Nanobody design against a helix-turn-helix protein from Hyphomicrobiales

The site on this Hyphomicrobiales helix-turn-helix protein posed a mixed chemical problem. A largely nonpolar helical face, rich in alanine, lay beside a short strand and loops carrying proline, arginine and aspartate. A binder had to cover the nonpolar surface while leaving the nearby polar groups either paired or open to water.

Target sequence: MAGVNVVLGAQLKAARALAGWSQGDLAERSGVGRSTIRNFEAGQSTPQLANLQTLQRTLEAAGVEFTNGDAPGVRYLGPPRDTTA

Starting nanobody (VHH): QVQLVESGGGLVQAGGSLRLSCAASGLTSSIIAMGWFRQAPGKEREFVAAIIWNGSTFYADSVKGRFTISRDNSKNTQYLQMNSLKPEDTAVYYCAADLRGLSFGPGGYDYWGQGTQVTVSS

The predicted pose of the binder on its target:
């Protein structure tokens, strides 16, 4: 998908977890509807490209990088987190 | 150096259970995710399960409801509880660690264990 690396609902769920955000937190910060986020993460629908771009930019501002290609995923670019938490 | 050592593999009848362990050293402050991948003969290595720093878990569709990943932070050890095993689960299972993120494909992981064989007989 051109210009967007978030292509799986699982990537969005993982990105939220890395940012420490609920679905509601992401909805508030992005302006994208909570049901749109929930349905995408559940694999039930794919948001329009503009919504995907907005979600990606919102999470990128929180220090998340989305990857795709052969190994879809997410990276946290912020300070190291405590793995014992 | 990050080192990952798997254990717990073996031969089990269909419907049975196994618990895999992955003991990690050198991981304490920089690991975001730990996971399991598997590779059956003649197939590409595929994602099985992962757990990230805050306890959130992720599973491949083929194992949801049957496999459970967990972590014992006091031991730097993660576990994969495998229930209701099927012959299709036969594979070498690899522990992997990602210091900067979570990947659902093997190309995103820099650290791997040696693998442990799981064989499920019918």
């Amino acid at each position: 998908m051109a210009g967007v690396n978030v292509v799986l609902g699982a990537q969005l769920k993982a990105a939220r977890a890395l940012a420490g955000w609920s679905q509601g937190d992401l909805a508030e910060r992005s302006g994208v509807g909570r049901s749109t986020i929930r349905n995408f993460e559940a694999g039930q629908s794919t948001p329009q490209l503009a919504n995907l771009q907005t979600l990606q930019r919102t999470l990128e501002a929180a220090g998340v990088e989305f990857t795709n290609g052969d190994a879809p995923g997410v990276r946290y670019l912020g300070p190291p987190r405590d793995t014992t938490a | 150096q990050v080192q990952l050592v798997e254990s717990g593999g073996g031969l089990v009848q269909a419907g049975g259970s196994l618990r895999l362990s992955c003991a990690a050293s050198g991981l304490t402050s920089s690991i975001i995710a730990m996971g399991w991948f598997r590779q059956a003969p003649g197939k590409e290595r595929e994602f099985v399960a992962a757990i990230i720093w805050n306890g959130s878990t992720f599973y491949a569709d083929s194992v949801k409801g049957r496999f459970t990943i967990s972590r014992d932070n006091s031991k730097n050890t993660q576990y994969l509880q495998m229930n209701s095993l099927k012959p299709e689960d036969t594979a070498v299972y690899y522990c992997a660690a990602d210091l900067r993120g979570l990947s659902f494909g093997p190309g995103g992981y820099d650290y791997w264990g040696q693998g442990t064989q799981v064989t499920v007989s019918s």

All structures here were modelled, and every effect on binding is a prediction rather than a measurement. Residues are numbered sequentially along each chain, not by an antibody scheme. A script chose the changes and applied them to the current lead, which at first was the starting design.

Round 1 put methionine in place of Ile52, a residue in the binder's CDR2 loop that rested against Ala17 and Leu18 of the target helix. Predicted affinity was much lower, and the starting design stayed. The variant had no reliable placement on the target, so its contacts could not explain the loss.

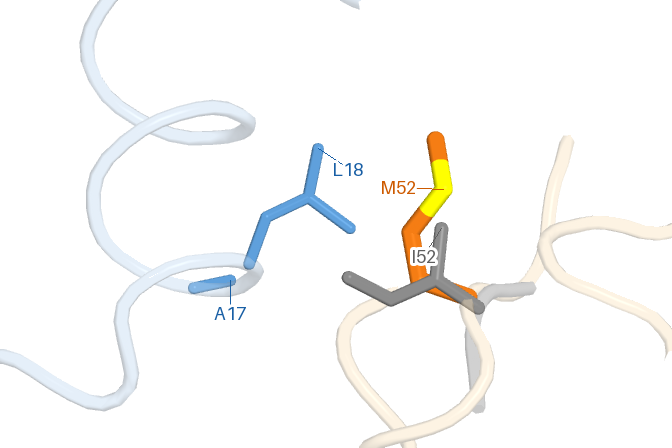
Methionine in place of Ile52, overlaid on the earlier pose, with the old side chain gray, the new one orange and target Ala17 and Leu18 blue. Dashes in these pictures mark polar contacts in a single prediction; the discussion ignores those that don't recur across predictions.

Round 2 combined lysine in place of Ile32 in CDR1 with methionine in place of Ser103 in CDR3. Ile32 had leaned on target Tyr76, while Ser103 grazed target Ala71, Pro72 and Gly73. The pair came out behind in the prediction and was dropped. Its binding mode was uncertain. A charge at a nonpolar contact or extra bulk beside the target loop could have been responsible.

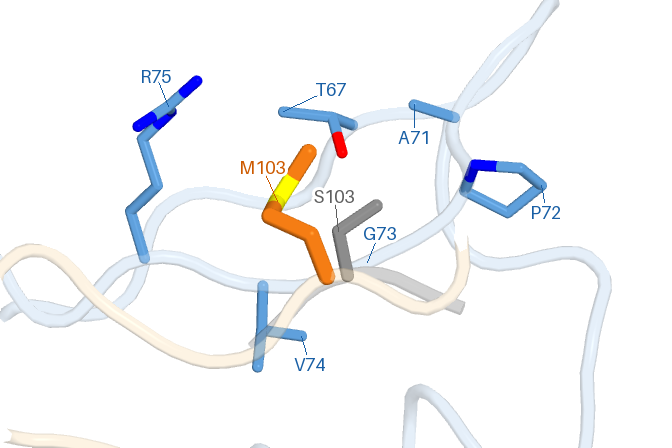
Methionine in place of Ser103, with target Thr67 and Ala71 through Arg75.

Round 3 brought glycine in place of Ser56 in CDR2 and isoleucine in place of Leu102 in CDR3. Ser56 had brushed target Ala17, and Leu102 shared a backbone hydrogen bond with target Val74. Predicted affinity was higher, and this became the current lead. Ile102 kept the backbone bond, while Gly56 made no lasting contact. Elsewhere, the backbone of binder Thr57 gained a hydrogen bond to target Lys13, and binder Ser103 gained one to the backbone of target Ala71. Both loops may have seated better, though neither change could be credited alone.

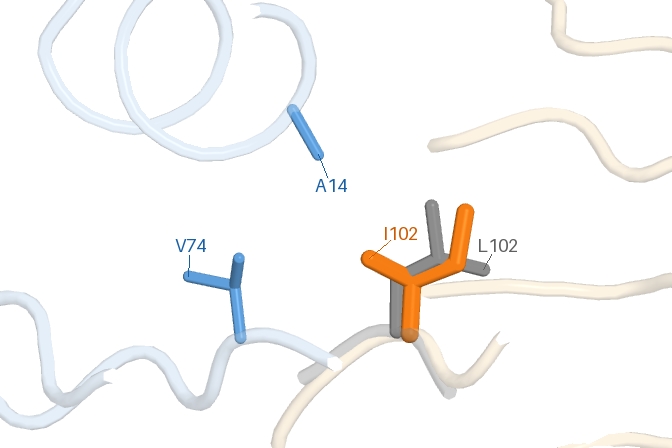
Isoleucine in place of Leu102, with target Ala14 and Val74.

Round 4 tried lysine in place of Arg100 and glycine in place of Ser103, both in CDR3. Arg100 had lain against target Arg75, despite their shared positive charge, and paired its backbone with target Tyr76. Ser103 had bonded to the backbone of target Ala71. The combination was predicted to be severely damaging and was discarded. No dependable complex emerged. Losing the serine hydroxyl and arginine's flat guanidinium group may have loosened the loop's hold.

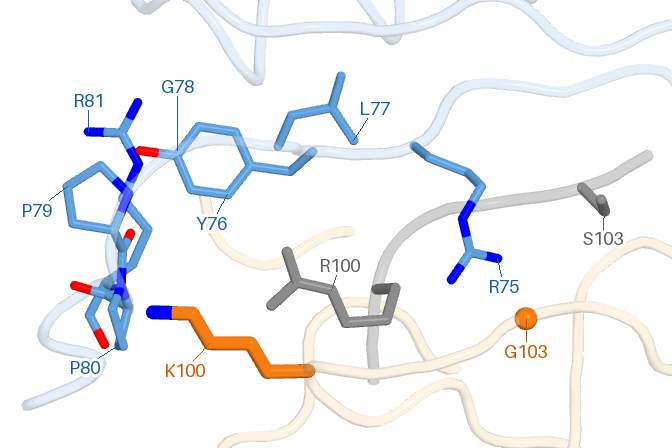
Lysine in place of Arg100 and glycine in place of Ser103, overlaid on the earlier pose with target Arg75 through Arg81.

Round 5 stayed in CDR3, with serine in place of Asp98 and valine in place of Gly107. Asp98, salt-bridged to target Arg75 at the start, by now touched it only lightly, and Gly107 skimmed target Ala71. The variant scored far below the current lead and could not be placed with confidence. Valine may have restricted a bend that glycine allowed, but its effect was inseparable from that of the serine.

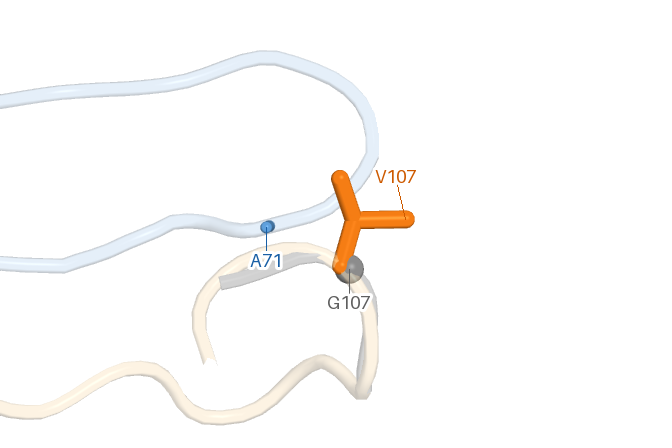
Valine in place of Gly107, overlaid on the earlier pose beside target Ala71.

Round 6 put aspartate in place of Gly105, a CDR3 residue in faint contact with target Asp70, Ala71 and Pro72. Predicted affinity was far lower, so the glycine stayed. The model settled on no clear arrangement. Plausibly the new carboxylate was repelled by target Asp70, or the loop had no room for a side chain there.

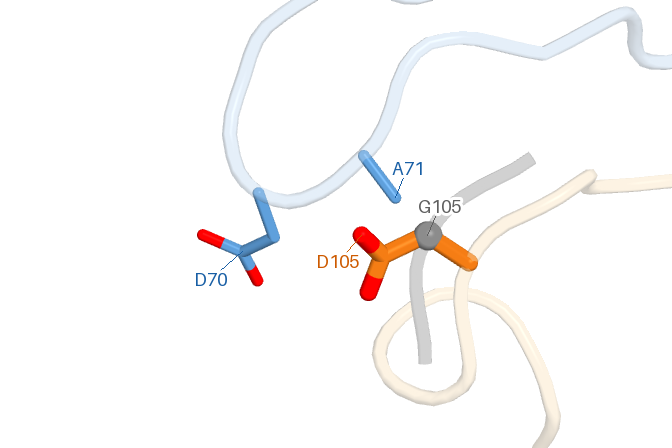
Aspartate in place of Gly105, with target Asp70 and Ala71.

Round 7 put methionine in place of Ile52 in the current lead, where the isoleucine sat against target Ala17. The change was predicted to be advantageous and was carried forward. Met52 reached across target Ala14, Ala17 and Leu18, and binder Phe58 picked up target Ala10. Binder Ile32 and Trp53 lost their packing on target Tyr76 and Arg81 respectively, and binder Asn54 lost its hydrogen bond to the backbone of target Ala17. A long, flexible nonpolar chain seemed to suit the shallow alanine surface. Yet the same change had fared badly in round 1, so its benefit apparently depended on one or both of the round 3 changes.

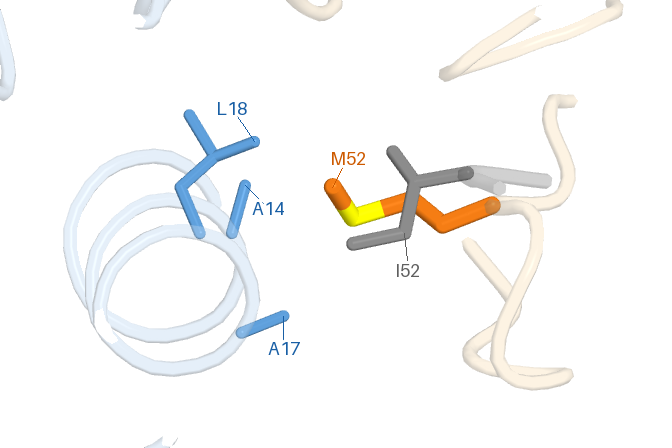
Methionine in place of Ile52, with target Ala14, Ala17 and Leu18.

Round 8 tested valine in place of Asp98, which no longer had any persistent contact with the target. The variant scored below the current lead and was set aside. Val98 only just reached target Arg75. Binder Arg100 was no longer close to that residue's charge, and binder Ser103 lost its bond to target Ala71. Valine may have shifted CDR3 while offering little packing in return.

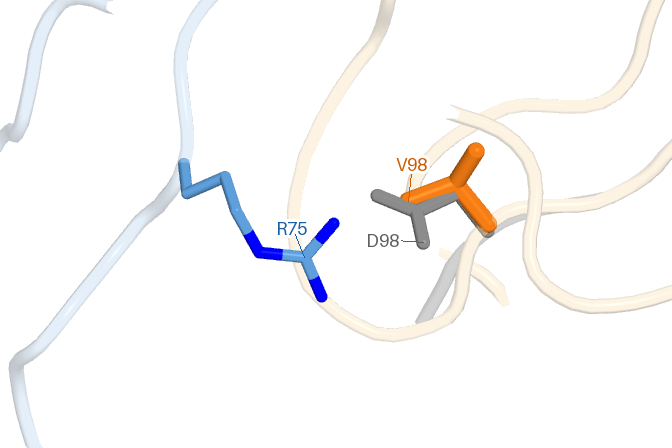
Valine in place of Asp98, with target Arg75.

Round 9 paired aspartate in place of Ser103 with leucine in place of Phe104. Ser103 had hydrogen-bonded to the target backbone at Ala71 and Pro72. Its CDR3 neighbour Phe104 had nestled against target Leu8, Ala10 and Gln11 while bonding backbone to backbone with target Pro72. The pair came out far behind in the prediction, with no trustworthy pose, and was dropped. Aspartate cannot donate a hydrogen bond to a backbone carbonyl as serine can, and leucine offers less surface than a phenyl ring, so either could have hurt.

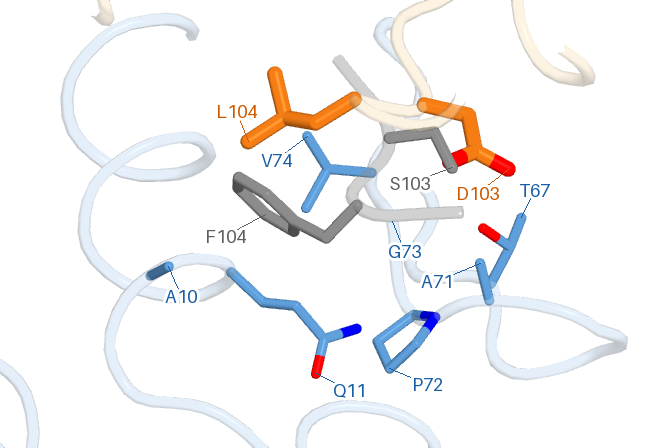
Leucine in place of Phe104 and aspartate in place of Ser103, with target Ala10, Gln11, Thr67 and Ala71 through Val74.

Round 10 introduced aspartate in place of Asn54 in CDR2 and arginine in place of Ser103. Asn54 had been in marginal contact with target Ala17, and Ser103 held the backbone of target Ala71 and Pro72. Predicted affinity was much lower, and neither change was kept. The complex was poorly defined. Arginine may have been too large for the serine's place, although the new negative charge beside the helix could also have contributed.

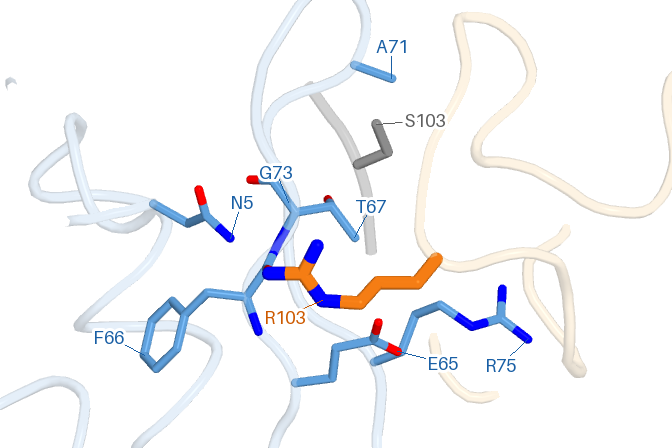
Arginine in place of Ser103, overlaid on the earlier pose among target residues including Glu65, Thr67, Ala71, Gly73 and Arg75.

Round 11 put valine in place of Met52, which had spanned target Ala14, Ala17 and Leu18. This was predicted to be strongly damaging, and methionine remained. Val52 merely grazed target Ala17. Binder Asn54 recovered its bond to that residue's backbone, but binder Phe58 lost target Ala10. Valine was probably too short to cover the helical patch, and the restored bond did not appear to compensate.

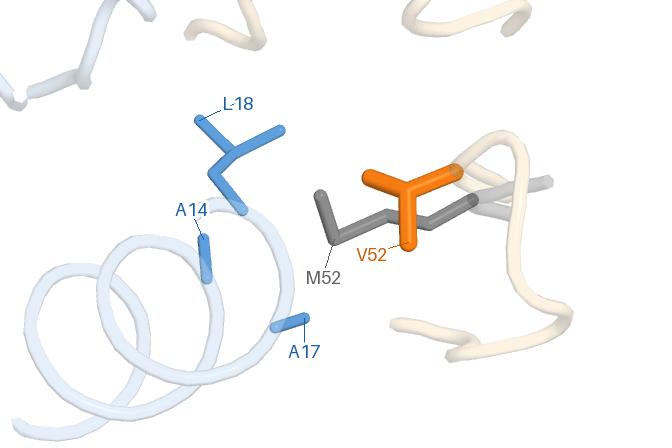
Valine in place of Met52, with target Ala14, Ala17 and Leu18.

Round 12 used alanine in place of Ile32 and leucine in place of Gly107. Ile32 now lay against target Leu18, while Gly107 lightly met target Ala71. The design scored far below the current lead and was discarded. Ala32 made no consistent contact, and Leu107 only brushed target Asp70 and Ala71. The likely costs were lost nonpolar packing and lost loop flexibility, in unknown proportions.

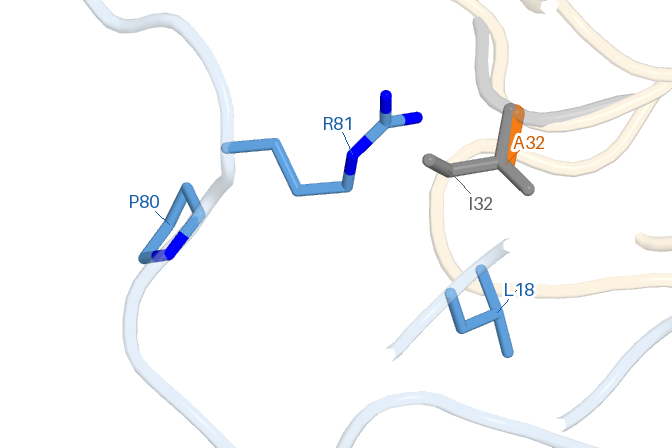
Alanine in place of Ile32, with target Leu18, Pro80 and Arg81.

Round 13 tried lysine in place of Arg100 on its own. Besides resting on target Arg75 and pairing backbones with target Tyr76, the arginine had hydrogen-bonded through its side chain to the backbone of target Tyr76 and Gly78. Predicted affinity was lower, so arginine stayed. Lys100 preserved the packing and backbone pairing but lost the side-chain bonds. Since both residues are positive, arginine's spread of hydrogen-bond donors was probably what mattered, outweighing its closeness to a like charge.

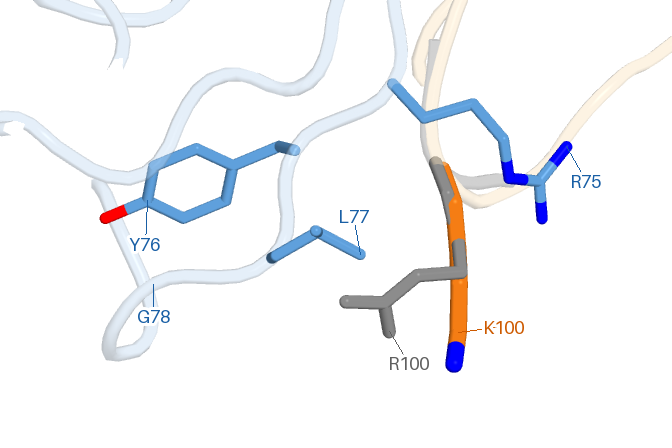
Lysine in place of Arg100, with target Arg75, Tyr76, Leu77 and Gly78.

Round 14 combined serine in place of Gly56 with phenylalanine in place of Asp98. Neither old residue had stayed in contact with the target. The variant came out ahead in the prediction and became the current lead. Phe98 packed against target Arg75, and the restored Ser56 skimmed target Ala17. Binder Trp53 regained target Arg81, binder Arg100 was no longer near the charge of target Arg75, and binder Ser103 lost its bond to target Ala71. An aromatic ring can lie favorably against arginine, which might explain why phenylalanine fared differently from the smaller valine, but Ser56 may have shared in the gain.

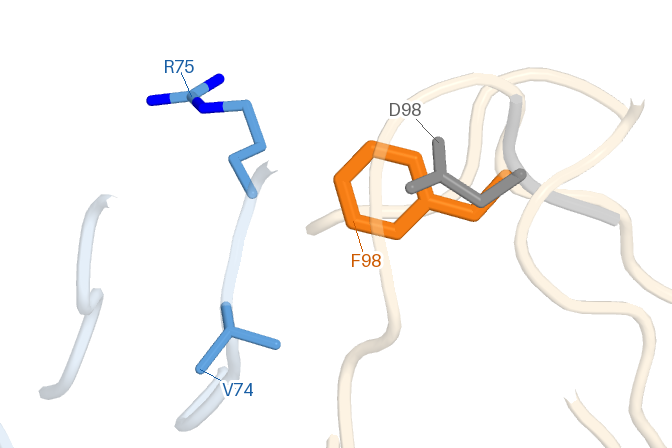
Phenylalanine in place of Asp98, with target Val74 and Arg75.

Round 15 put tyrosine in place of Ser30, a CDR1 residue at the fringe of target Arg81 and Asp82. It scored below the current lead and was not kept. Tyr30 lay along target Pro80, Arg81 and Asp82, and the backbone of binder Ser29 gained a hydrogen bond to target Thr83, but binder Phe104 lost target Leu8. Extra contact with the target's tail may have come at the expense of more valuable central packing.

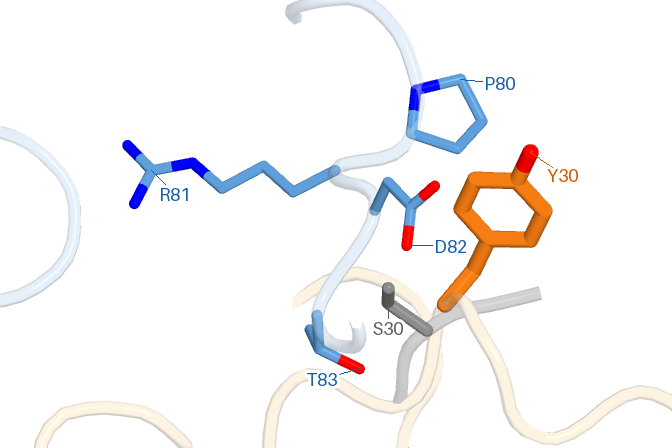
Tyrosine in place of Ser30, with target Pro80, Arg81, Asp82 and Thr83.

Round 16 brought asparagine in place of Ser30 and phenylalanine in place of Gly107. Both old contacts had been slight, Ser30 with target Arg81 and Asp82, and Gly107 with target Ala71. The pair was predicted to be highly damaging, gave no convincing complex and was dropped. Valine, leucine and phenylalanine at binder position 107 had each accompanied a large loss, suggesting a need for glycine, though none was tested alone.

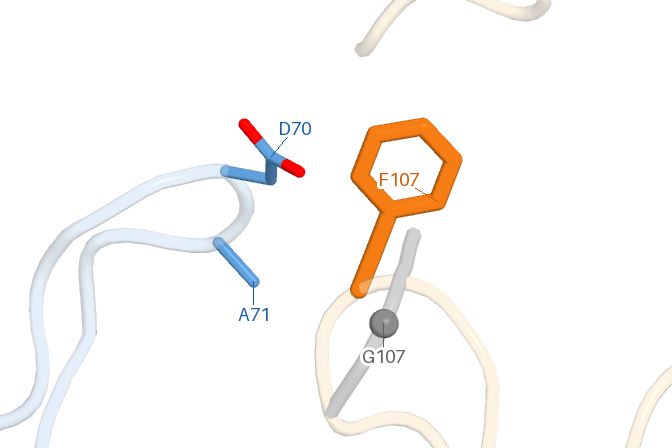
Phenylalanine in place of Gly107, overlaid on the earlier pose beside target Asp70 and Ala71.

Round 17 tested serine in place of Thr57 in CDR2 and glutamate in place of Phe104. Thr57 had bonded through its backbone to target Lys13, and Phe104 had covered target Leu8, Ala10 and Gln11 while pairing with the backbone of target Pro72. Predicted affinity was far lower, and the current lead stood. No reliable pose was found. Serine could in principle keep a backbone bond, so a charge on the ring's largely nonpolar patch seemed the likelier cause.

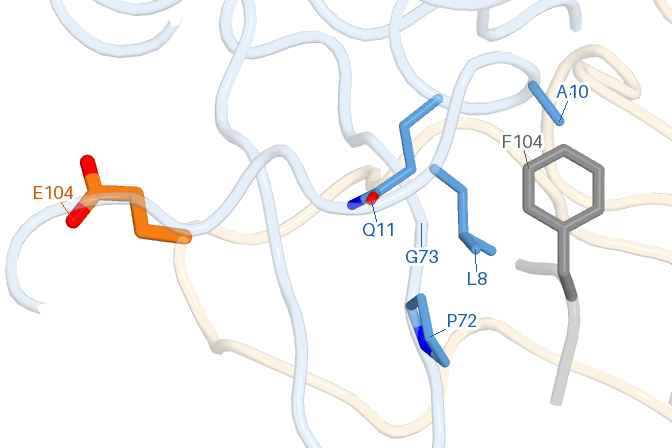
Glutamate in place of Phe104, overlaid on the earlier pose with target Leu8, Ala10, Gln11, Pro72 and Gly73.

Round 18 put isoleucine in place of Met52 and leucine in place of Ser103. Met52 had covered target Ala14, Ala17 and Leu18, while Ser103 lightly touched target Ala71, Pro72 and Gly73. The variant came out far behind in the prediction, its placement uncertain, and was discarded. Isoleucine probably gave up coverage of the helix, and leucine may have crowded the target loop.

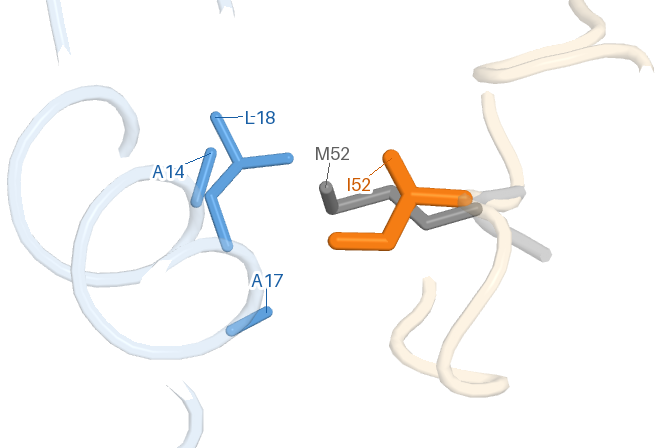
Isoleucine in place of Met52, overlaid on the earlier pose with target Ala14, Ala17 and Leu18.

The best design overall came from round 14. It carried methionine in place of Ile52, phenylalanine in place of Asp98 and isoleucine in place of Leu102, with position 56 back at serine. Its predicted affinity was far higher than that of the start, and its interface was modelled with confidence.

Final nanobody: QVQLVESGGGLVQAGGSLRLSCAASGLTSSIIAMGWFRQAPGKEREFVAAIMWNGSTFYADSVKGRFTISRDNSKNTQYLQMNSLKPEDTAVYYCAAFLRGISFGPGGYDYWGQGTQVTVSS

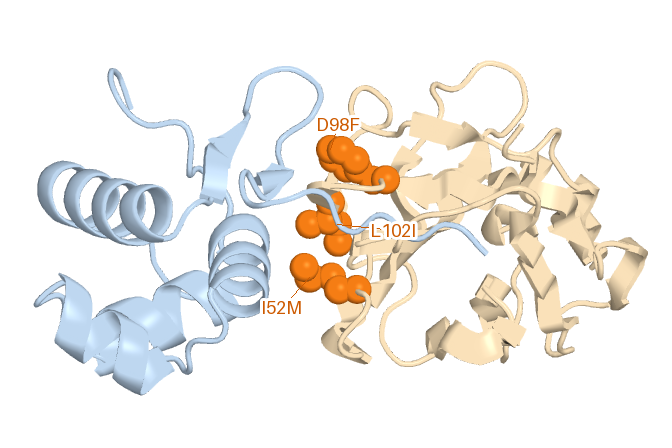
The whole final complex, with the target pale blue, the binder pale orange and the side chains that differ from the start as orange spheres.

Over the target helix, the predictions favored broad nonpolar cover from binder Ile32, Met52, Trp53 and Phe58, with the backbone of binder Thr57 bonded to target Lys13. Methionine was preferred to the shorter, branched residues at position 52, though only in designs that also carried Ile102. Along the target strand and adjoining loop, they favored backbone pairing of binder Arg100, Ile102 and Phe104 with target Tyr76, Val74 and Pro72 respectively. The preferred side chains there were arginine at 100 to donate hydrogen bonds to the target backbone, a ring at 104 against target Leu8, Ala10 and Gln11, and probably a ring at 98 against target Arg75.

The predictions argued against valine at binder positions 52 or 98, lysine at 100, aspartate at 105 and tyrosine at 30. Less directly, since these changes came in pairs, they argued against shrinking or charging Ile32 and Phe104, or replacing Ser103 and Gly107. Where CDR3 passed the target loop from Asp70 to Pro72, they favored keeping the small residues around Phe104: serine at 103 and glycine at 105 and 107.